Antibody Fv design against a Marinilactibacillus GRAM domain-containing protein

Target, the GRAM domain-containing protein from Marinilactibacillus (possibly a single domain of it): MKNKQSALILPPDEKVILEKRANFKYKWYNYIGGKVVLTNKALYFKSHKLNLKKDTTRIVLENIHVLRKGNSLKVIPNRMIVGDREGNEYTFVVTNRNEFYNAVEEQLK

Starting Fv, with heavy (H:) and light (L:) chains each numbered sequentially: VH: QVQLVQSGAEVKKPGASVKVSCKASGYTSTFLLMHWVRQAPGQGLEWIGYIDFEFGEAYYNQKFKNRVTMTRDTSTSTAYMELSRLRSEDTAVYYCAREQRIGYYVLFVMRIWGQGTTLTVSS VL: DIQMTQSPSSLSASVGDRVTITCKASQSVYFVGSYLLNWYQQKPGKAPKLLIYAASSLASGVPSRFSGSGSGTDFTLTISPVQAEDFATYYCQQMYRGSYTFGAGTKLELK

Folding the sequences together gives this model.
Amino acid sequence: MKNKQSALILPPDEKVILEKRANFKYKWYNYIGGKVVLTNKALYFKSHKLNLKKDTTRIVLENIHVLRKGNSLKVIPNRMIVGDREGNEYTFVVTNRNEFYNAVEEQLK
Amino acid sequence: QVQLVQSGAEVKKPGASVKVSCKASGYTSTFLLMHWVRQAPGQGLEWIGYIDFEFGEAYYNQKFKNRVTMTRDTSTSTAYMELSRLRSEDTAVYYCAREQRIGYYVLFVMRIWGQGTTLTVSS
Amino acid sequence: DIQMTQSPSSLSASVGDRVTITCKASQSVYFVGSYLLNWYQQKPGKAPKLLIYAASSLASGVPSRFSGSGSGTDFTLTISPVQAEDFATYYCQQMYRGSYTFGAGTKLELK
Repeated sequence: MKNKQSALILPPDEKVILEKRANFKYKWYNYIGGKVVLTNKALYFKSHKLNLKKDTTRIVLENIHVLRKGNSLKVIPNRMIVGDREGNEYTFVVTNRNEFYNAVEEQLK
Repeated sequence: QVQLVQSGAEVKKPGASVKVSCKASGYTSTFLLMHWVRQAPGQGLEWIGYIDFEFGEAYYNQKFKNRVTMTRDTSTSTAYMELSRLRSEDTAVYYCAREQRIGYYVLFVMRIWGQGTTLTVSS
Repeated sequence: DIQMTQSPSSLSASVGDRVTITCKASQSVYFVGSYLLNWYQQKPGKAPKLLIYAASSLASGVPSRFSGSGSGTDFTLTISPVQAEDFATYYCQQMYRGSYTFGAGTKLELK
């Protein structure tokens, strides 16, 4: 199914580094489809679902406490897992996960 | 390699304020937090809070929230902790501690510590 | 807030002994595949030194006679064999949810 992705509006000093399609899990939601976007300041998820109360999640890079790789069904190496300093856990299922993970890791050096 | 050098010992009277500095030298990332931890004589370690160097945002242990202010000066790579309305029980060594990324995945922990600043609060 | 109960408060040992120190958290500190639990060593007049992070991972430059274990809420630091330079105070620390709590400490003394 083709969905038009709403443009992610960024502050003037923020630049996109990498963007990929992803499924996203946070809190009590099941996985939601959309895009994961890395900037020089933050990691974003923009849902392609209409009528969500909140369709954008922003994780400031400085607020990341833990970043890990994970697998689906124990063998598919497609998960990136982000823990913030407030104790929130965010899971991204993304193709070519290592490329995206390494890009995030580079910003956290 | 990062080193943290703190300001010298302070002697204060009850009701006064103290401002301790912590200067970082060597290469540092803007995404690392600076923590403050104190230790009263013969006692354990007590976390006071942290500050984020990039945005200057601070987060405080609730015990100290109304009496502590943390700031930083990015041009000198220096963090500051000010404690007001001092009491005798504030007598302690005050440490700064910087986070370091550690392990085979991304994890941040307090790894690099300053030498400590002794504060004595007495009448 | 997560309370950290550390025991014993002190213990005596000889060089060559095996010692264990325990730390109990009031709730789980498991987060994103890791236990957010660290161990520090402190000698008189010195800043704390990180020994163990994530419950069981040895920090670089720390001798392999130090080891950490545990899960859930119960954690241990083991020193085997104890060396002369190991007589110091040891602290556990949790770092879950932007809260940083140390145990009260365990003083390891020469018998």

All structures and changes in binding described here were computed, and none was tested by experiment.

1. H:S29Y + H:Y105M + L:S34D made predicted binding far weaker than that of the starting design. Originally, H:S29 hydrogen-bonded to the backbone of K109 (target residues carry no prefix), H:Y105 lay against V66 and R68, and L:S34 hydrogen-bonded to R68. The variant could not be placed reliably on the target, so the fate of these contacts was unknown. The starting design remained the current lead.

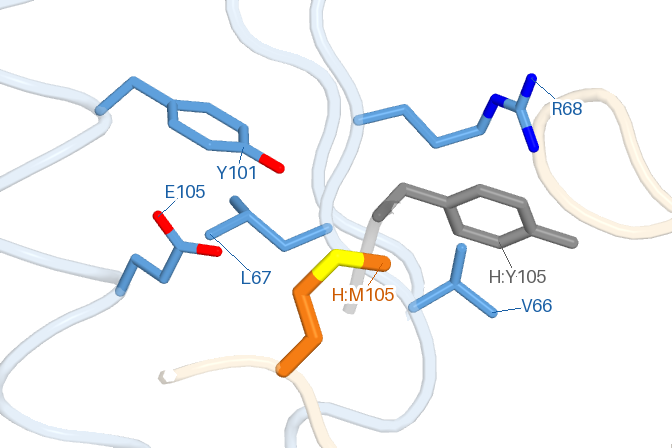
H:Y105M laid onto the starting pose, with the old side chain gray, the new one orange, and target residues including V66, L67 and R68 blue. Here and below, any dashes link polar atoms that lie close in one sampled model; the description keeps to bonds found in a majority of the models.

2. With H:L33F + H:D52S + H:A58P, predicted affinity rose. H:D52 had held a negative charge beside E62, and serine replaced that likely repulsion with a hydrogen bond. The larger H:F33 kept the leucine's contact with R85 and also reached E62, while H:58 made no steady target contact as either residue. Elsewhere, H:F31 and H:V106 gained packing against target L108. A better match to E62 was a plausible cause, though no mutation was tested alone. All three were carried forward in the current lead.

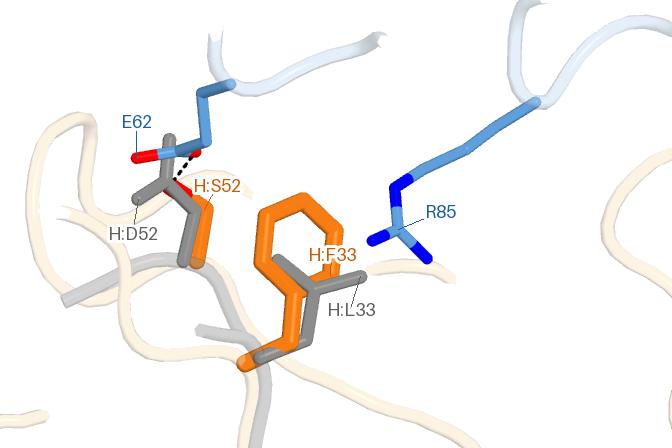
H:L33F and H:D52S beside target E62 and R85.

3. Predicted affinity fell with H:Y105R + L:G33Y + L:R97K. Arginine at H:105 gave up the tyrosine's contact with V66 and brought a positive charge close to R68. L:K97 only grazed R85, whereas L:R97 had rested on E86. L:Y33 gained packing and a backbone hydrogen bond with R68, but these apparently did not make up for the repulsion and lost contacts.

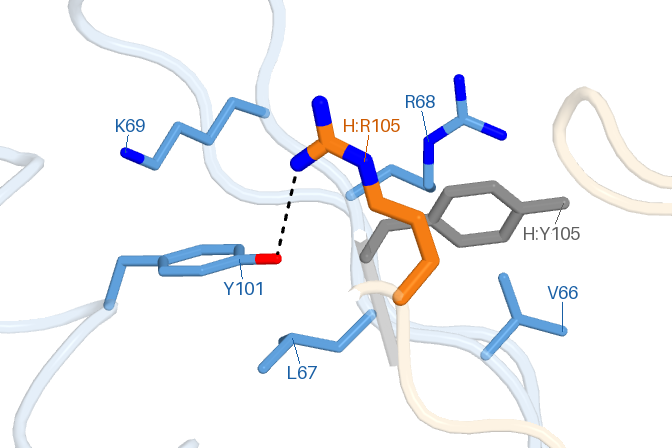
H:Y105R near target V66, R68 and K69.

4. H:Y105D + H:V106N + H:F108L gave stronger predicted binding. H:D105 lost the contact with V66 but formed a salt bridge with R68 and a backbone-to-backbone hydrogen bond with L67. H:N106, like the valine, packed against L67 and bonded to its backbone; it left target L108 and added hydrogen bonds to Y101 and E105. H:L108 stayed against H65, without the earlier backbone hydrogen bond. Nearby, H:R101 traded its salt bridge with E105 for a hydrogen bond to the I64 backbone, and H:Y27 engaged K109. Polar side chains probably suited this polar patch better, although the credit could not be divided among the mutations. This design became the current lead.

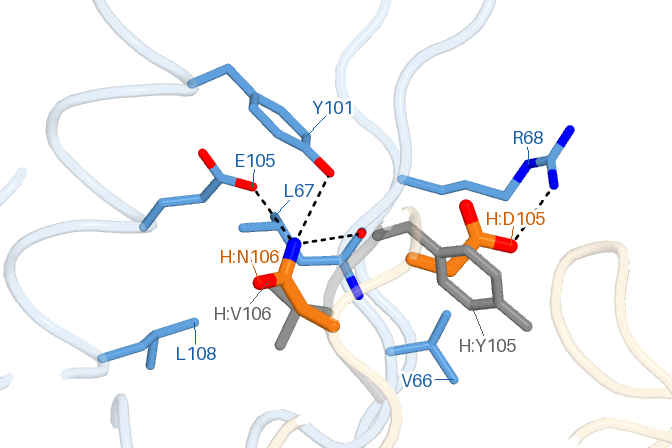
H:V106N and H:Y105D with target L67, R68, Y101 and E105.

5. After H:Y27F + H:F31V + H:N106D, predicted affinity fell sharply. In the current lead, H:Y27 hydrogen-bonded to the K109 backbone, H:F31 lay across L61, E62, Q107 and L108, and H:N106 bonded to E105. No dependable model of the new complex emerged. On chemical grounds, valine would cover less surface than the ring, and aspartate would replace a hydrogen-bond donor with a negative charge facing E105.

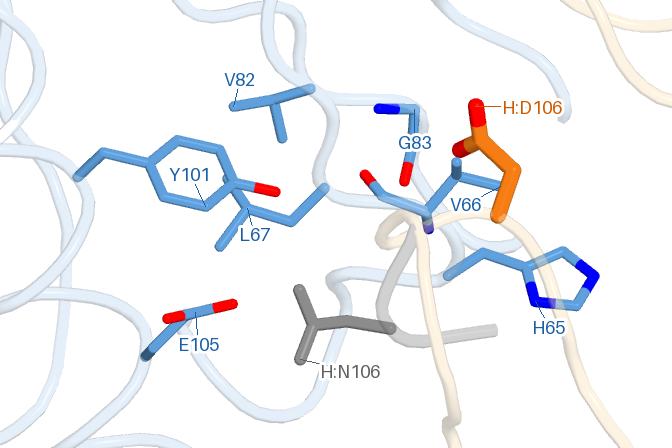
H:N106D laid onto the current lead's pose, near target L67, Y101 and E105.

6. The design carrying H:F31N + H:L107I + L:V32L had weaker predicted binding. H:N31 hydrogen-bonded to the backbone of Q107 and L108 but lost the ring's packing against L61 and Q107. H:I107 only brushed V66, on which the leucine had rested. L:L32 kept most of the valine's contacts, exchanging packing against R68 for a backbone hydrogen bond. The new polar contacts seemed a poor trade for nonpolar packing.

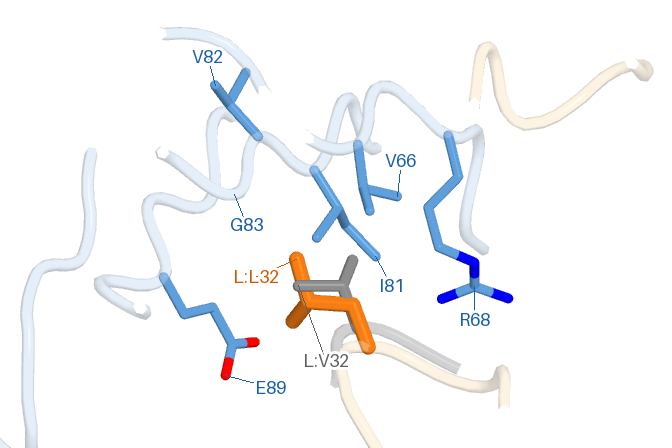
L:V32L among target V66, R68, I81 and E89.

7. H:F31D + H:Y104H + H:D105F produced a large fall in predicted affinity. Of the broad contact made by H:F31, aspartate kept only a glancing touch on E62. H:F105 retained the backbone bond with L67 and still lay against R68, but could not form the salt bridge. H:H104 gained a backbone hydrogen bond to Y101, which the tyrosine had hardly reached, while H:Y27 lost K109. The missing ring at H:31 and missing charge at H:105 were both likely contributors.

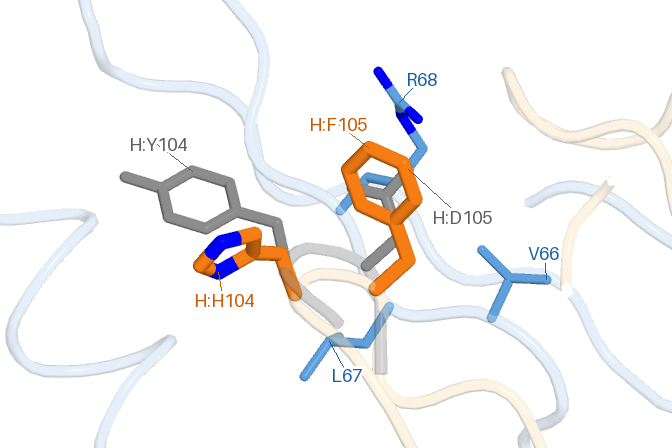
H:D105F and H:Y104H alongside target V66, L67 and R68.

8. Predicted binding was weaker with H:S29F + H:F31D + H:L108I. Aspartate at H:31 again gave up the aromatic packing, and here its charge sat close to that of E62, as did the charge of H:E54. H:F29 found no steady contact where the serine had skimmed L108 and K109, and H:I108 kept the contact with H65. H:Y27 lost K109, and H:N106 no longer packed against L67. Reduced packing and the crowding of acids around E62 offered a reasonable explanation.

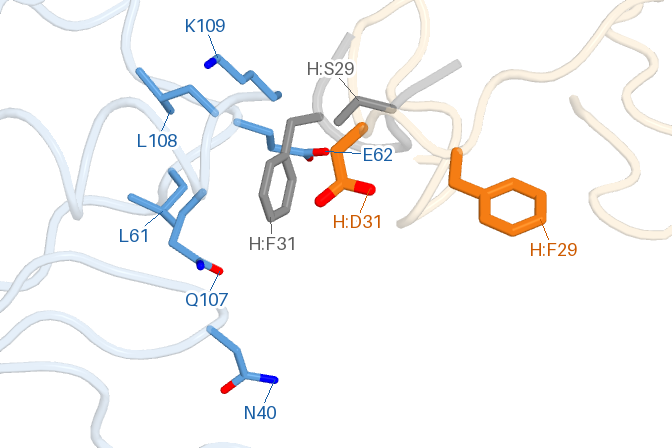
H:F31D and H:S29F near target L61, E62, Q107, L108 and K109.

9. H:F33H + H:F55H + H:E99D lowered predicted affinity. H:H33 stayed against R85 but lost E62, and H:H55 scarcely reached E62, where phenylalanine had covered both V60 and E62. The shorter H:D99 preserved the salt bridge with R85. This suggested that the smaller, more polar histidine rings fitted less well, though a cost from H:E99D could not be excluded.

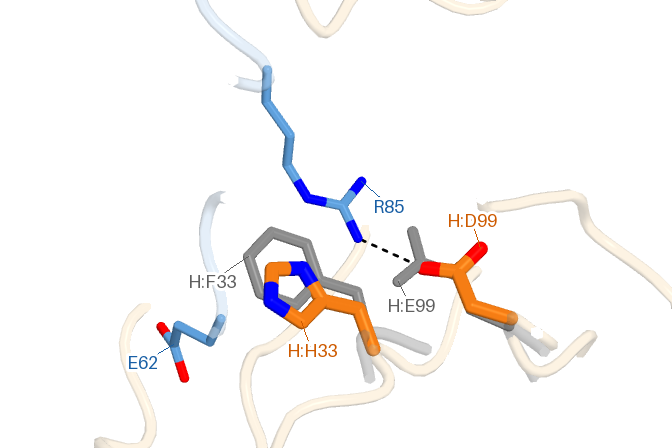
H:F33H and H:E99D with target E62 and R85.

10. For H:F55Y + H:R101S + L:F31L, predicted binding was much weaker. The current lead had H:F55 against V60 and E62, H:R101 bonded to the I64 backbone and resting on target L108, and L:F31 spread over H65, V66, G83, G87 and N88. The variant's placement was too uncertain to read new contacts. Serine may have been too short to reach I64, and a flat ring may have suited the glycine-rich surface better than branched leucine.

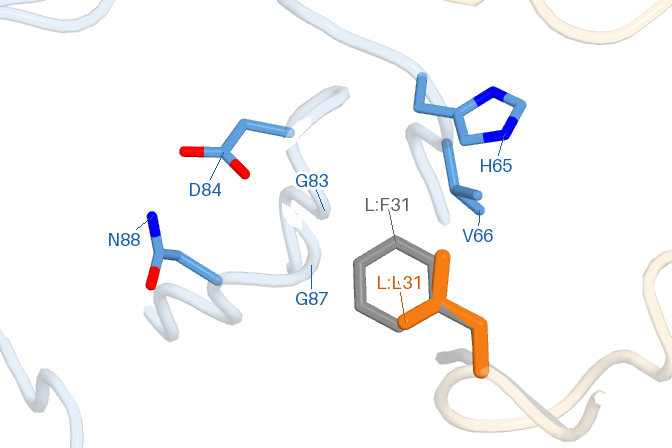
L:F31L superimposed on the current lead's pose, by target H65, V66, G83, G87 and N88.

11. H:S29K + H:F33Y + H:L108F caused a steep fall in predicted affinity. H:K29 made no lasting contact, where serine had made only faint ones. H:Y33 packed against E62 and R85 as phenylalanine had, and H:F108 kept H65 while adding R85. H:Y27 lost its hold on K109, but the contacts did not otherwise explain so large a change.

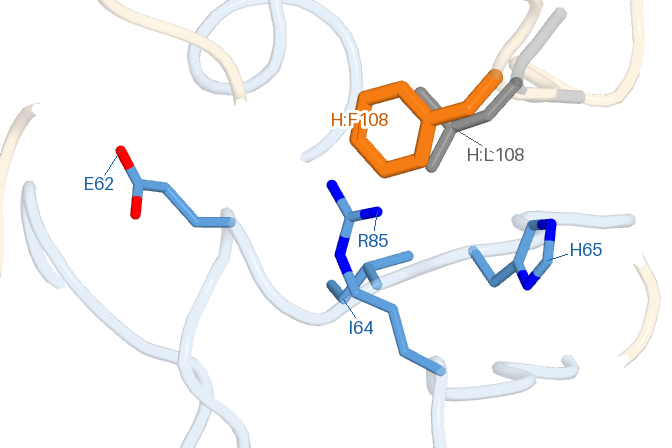
H:L108F near target I64, H65 and R85.

12. With H:E54Q + H:R101Y + H:N106R, predicted binding weakened. Neutral H:Q54 lost the salt bridge with K41. H:Y101 kept the bond to the I64 backbone and removed a positive charge from beside R85. H:R106 formed a salt bridge with E105, but gave up the asparagine's packing against L67 and its hydrogen bond to target Y101. The losses at H:54 and H:106 may have outweighed the seemingly favorable charge changes.

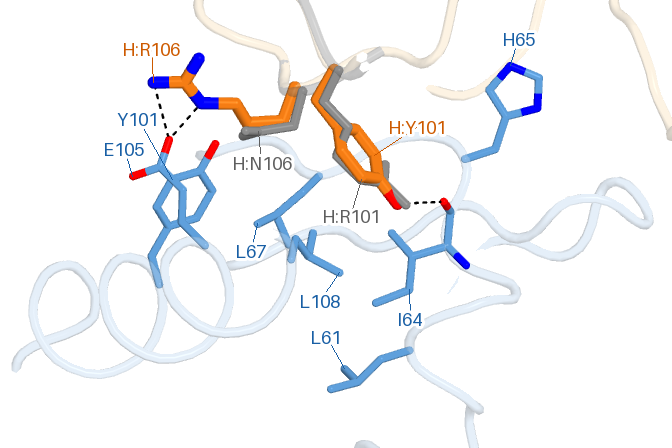
H:N106R and H:R101Y with target I64, L67, Y101, E105 and L108.

13. Predicted affinity fell a long way with H:E54H + H:N106W + H:L108H. Histidine at H:54 also lost the K41 salt bridge. H:W106 packed against L67, E105 and K109 and still bonded to E105, but lacked the hydrogen bonds to Y101 and the L67 backbone. H:H108 remained on H65 and added bonds to R85 and the I64 backbone, while H:Y27 came away from K109. The added contacts apparently could not replace those of the glutamate and asparagine.

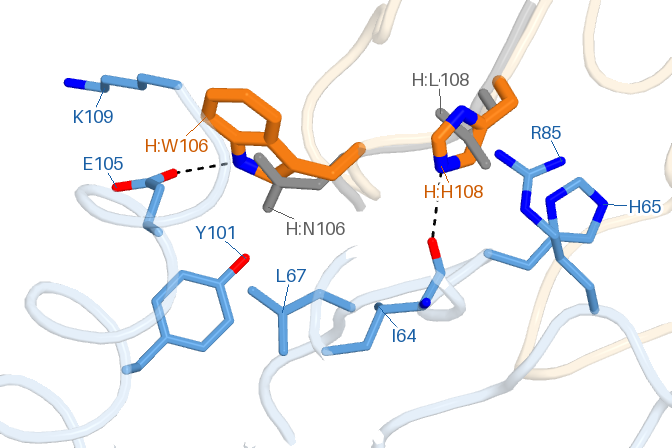
H:N106W and H:L108H among target H65, L67, R85, E105 and K109.

14. H:R101V + H:D105M + L:V32R left predicted binding far weaker. The modeled pose was unreliable, so only the old contacts offered clues. Valine has no side-chain donor for the I64 backbone, and methionine could not keep the salt bridge with R68. L:V32 had nestled among V66, R68, I81 and E89, where arginine might have been too bulky or repelled by R68, despite the nearby E89.

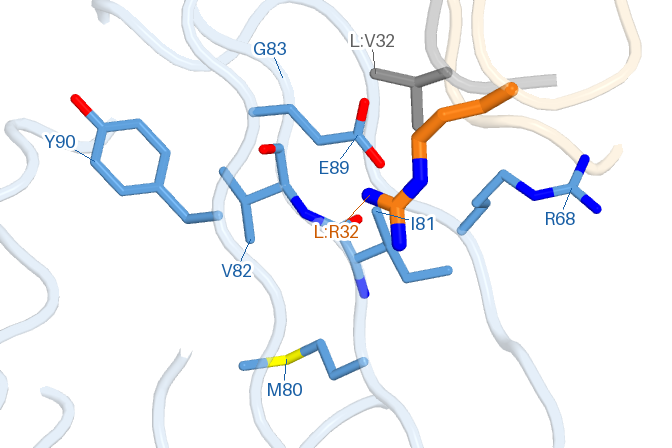
L:V32R laid onto the current lead's pose, near target R68, I81 and E89.

15. The combination H:N106G + H:L107H + L:F31D greatly lowered predicted affinity. No trustworthy pose was obtained for it. Glycine removed the side chain that had reached Y101 and E105, while histidine and aspartate put polar groups where H:L107 and L:F31 had packed against V66. Any of these changes could have contributed.

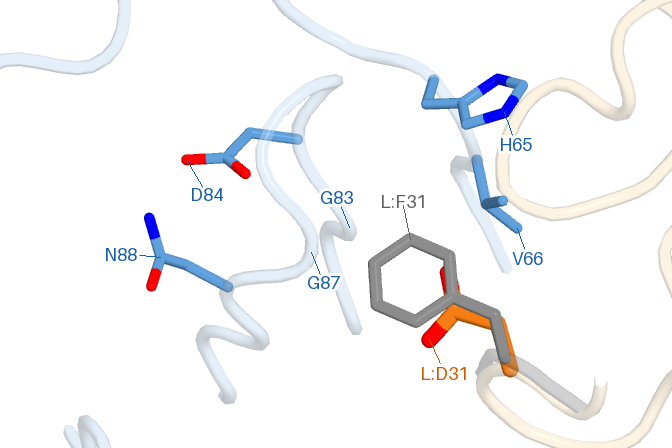
L:F31D superimposed on the current lead's pose, by target H65, V66, G83, G87 and N88.

The best overall was design 4, which carried H:L33F + H:D52S + H:A58P + H:Y105D + H:V106N + H:F108L and an unchanged light chain. Its predicted binding was far stronger than that of the starting design, and its interface was modeled with confidence.

Final sequences: VH: QVQLVQSGAEVKKPGASVKVSCKASGYTSTFLFMHWVRQAPGQGLEWIGYISFEFGEPYYNQKFKNRVTMTRDTSTSTAYMELSRLRSEDTAVYYCAREQRIGYDNLLVMRIWGQGTTLTVSS VL: DIQMTQSPSSLSASVGDRVTITCKASQSVYFVGSYLLNWYQQKPGKAPKLLIYAASSLASGVPSRFSGSGSGTDFTLTISPVQAEDFATYYCQQMYRGSYTFGAGTKLELK

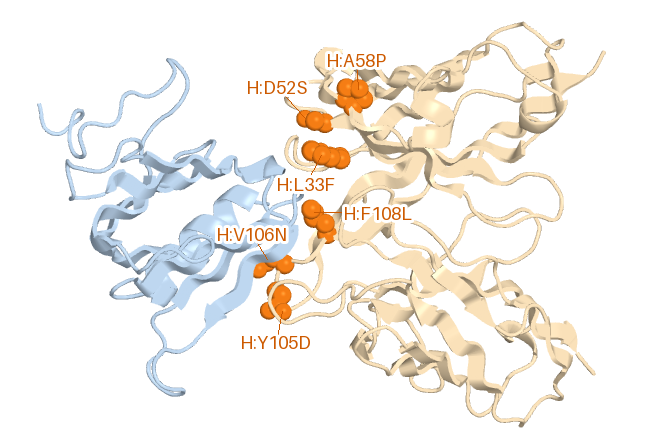
The whole final complex, with the target pale blue, the binder pale orange, and side chains that differ from the start as orange spheres.

Because mutations always came in groups, the preferences at single positions were inferred. Along the target strand from H65 to R68, the predictions favored aspartate at H:105 to pair with R68, a compact neutral amide at H:106 to bond with L67, Y101 and E105, and leucines at H:107 and H:108 against V66 and H65. Around E62, they favored a small uncharged hydrogen-bond donor at H:52 and phenylalanines at H:31, H:33 and H:55. They also favored keeping acids at H:54 and H:99 opposite K41 and R85, H:R101 at the I64 backbone, H:Y27 at K109, and the nonpolar pair L:F31 and L:V32 over V66.

The predictions disfavored added acids facing E62 or E105, added positive charge beside R68, and smaller or more polar replacements for the interface phenylalanines. Larger residues at H:29 appeared only in designs with weaker predicted binding. New hydrogen bonds or salt bridges were no assurance of higher predicted affinity when established packing or charge pairs were lost in the same design.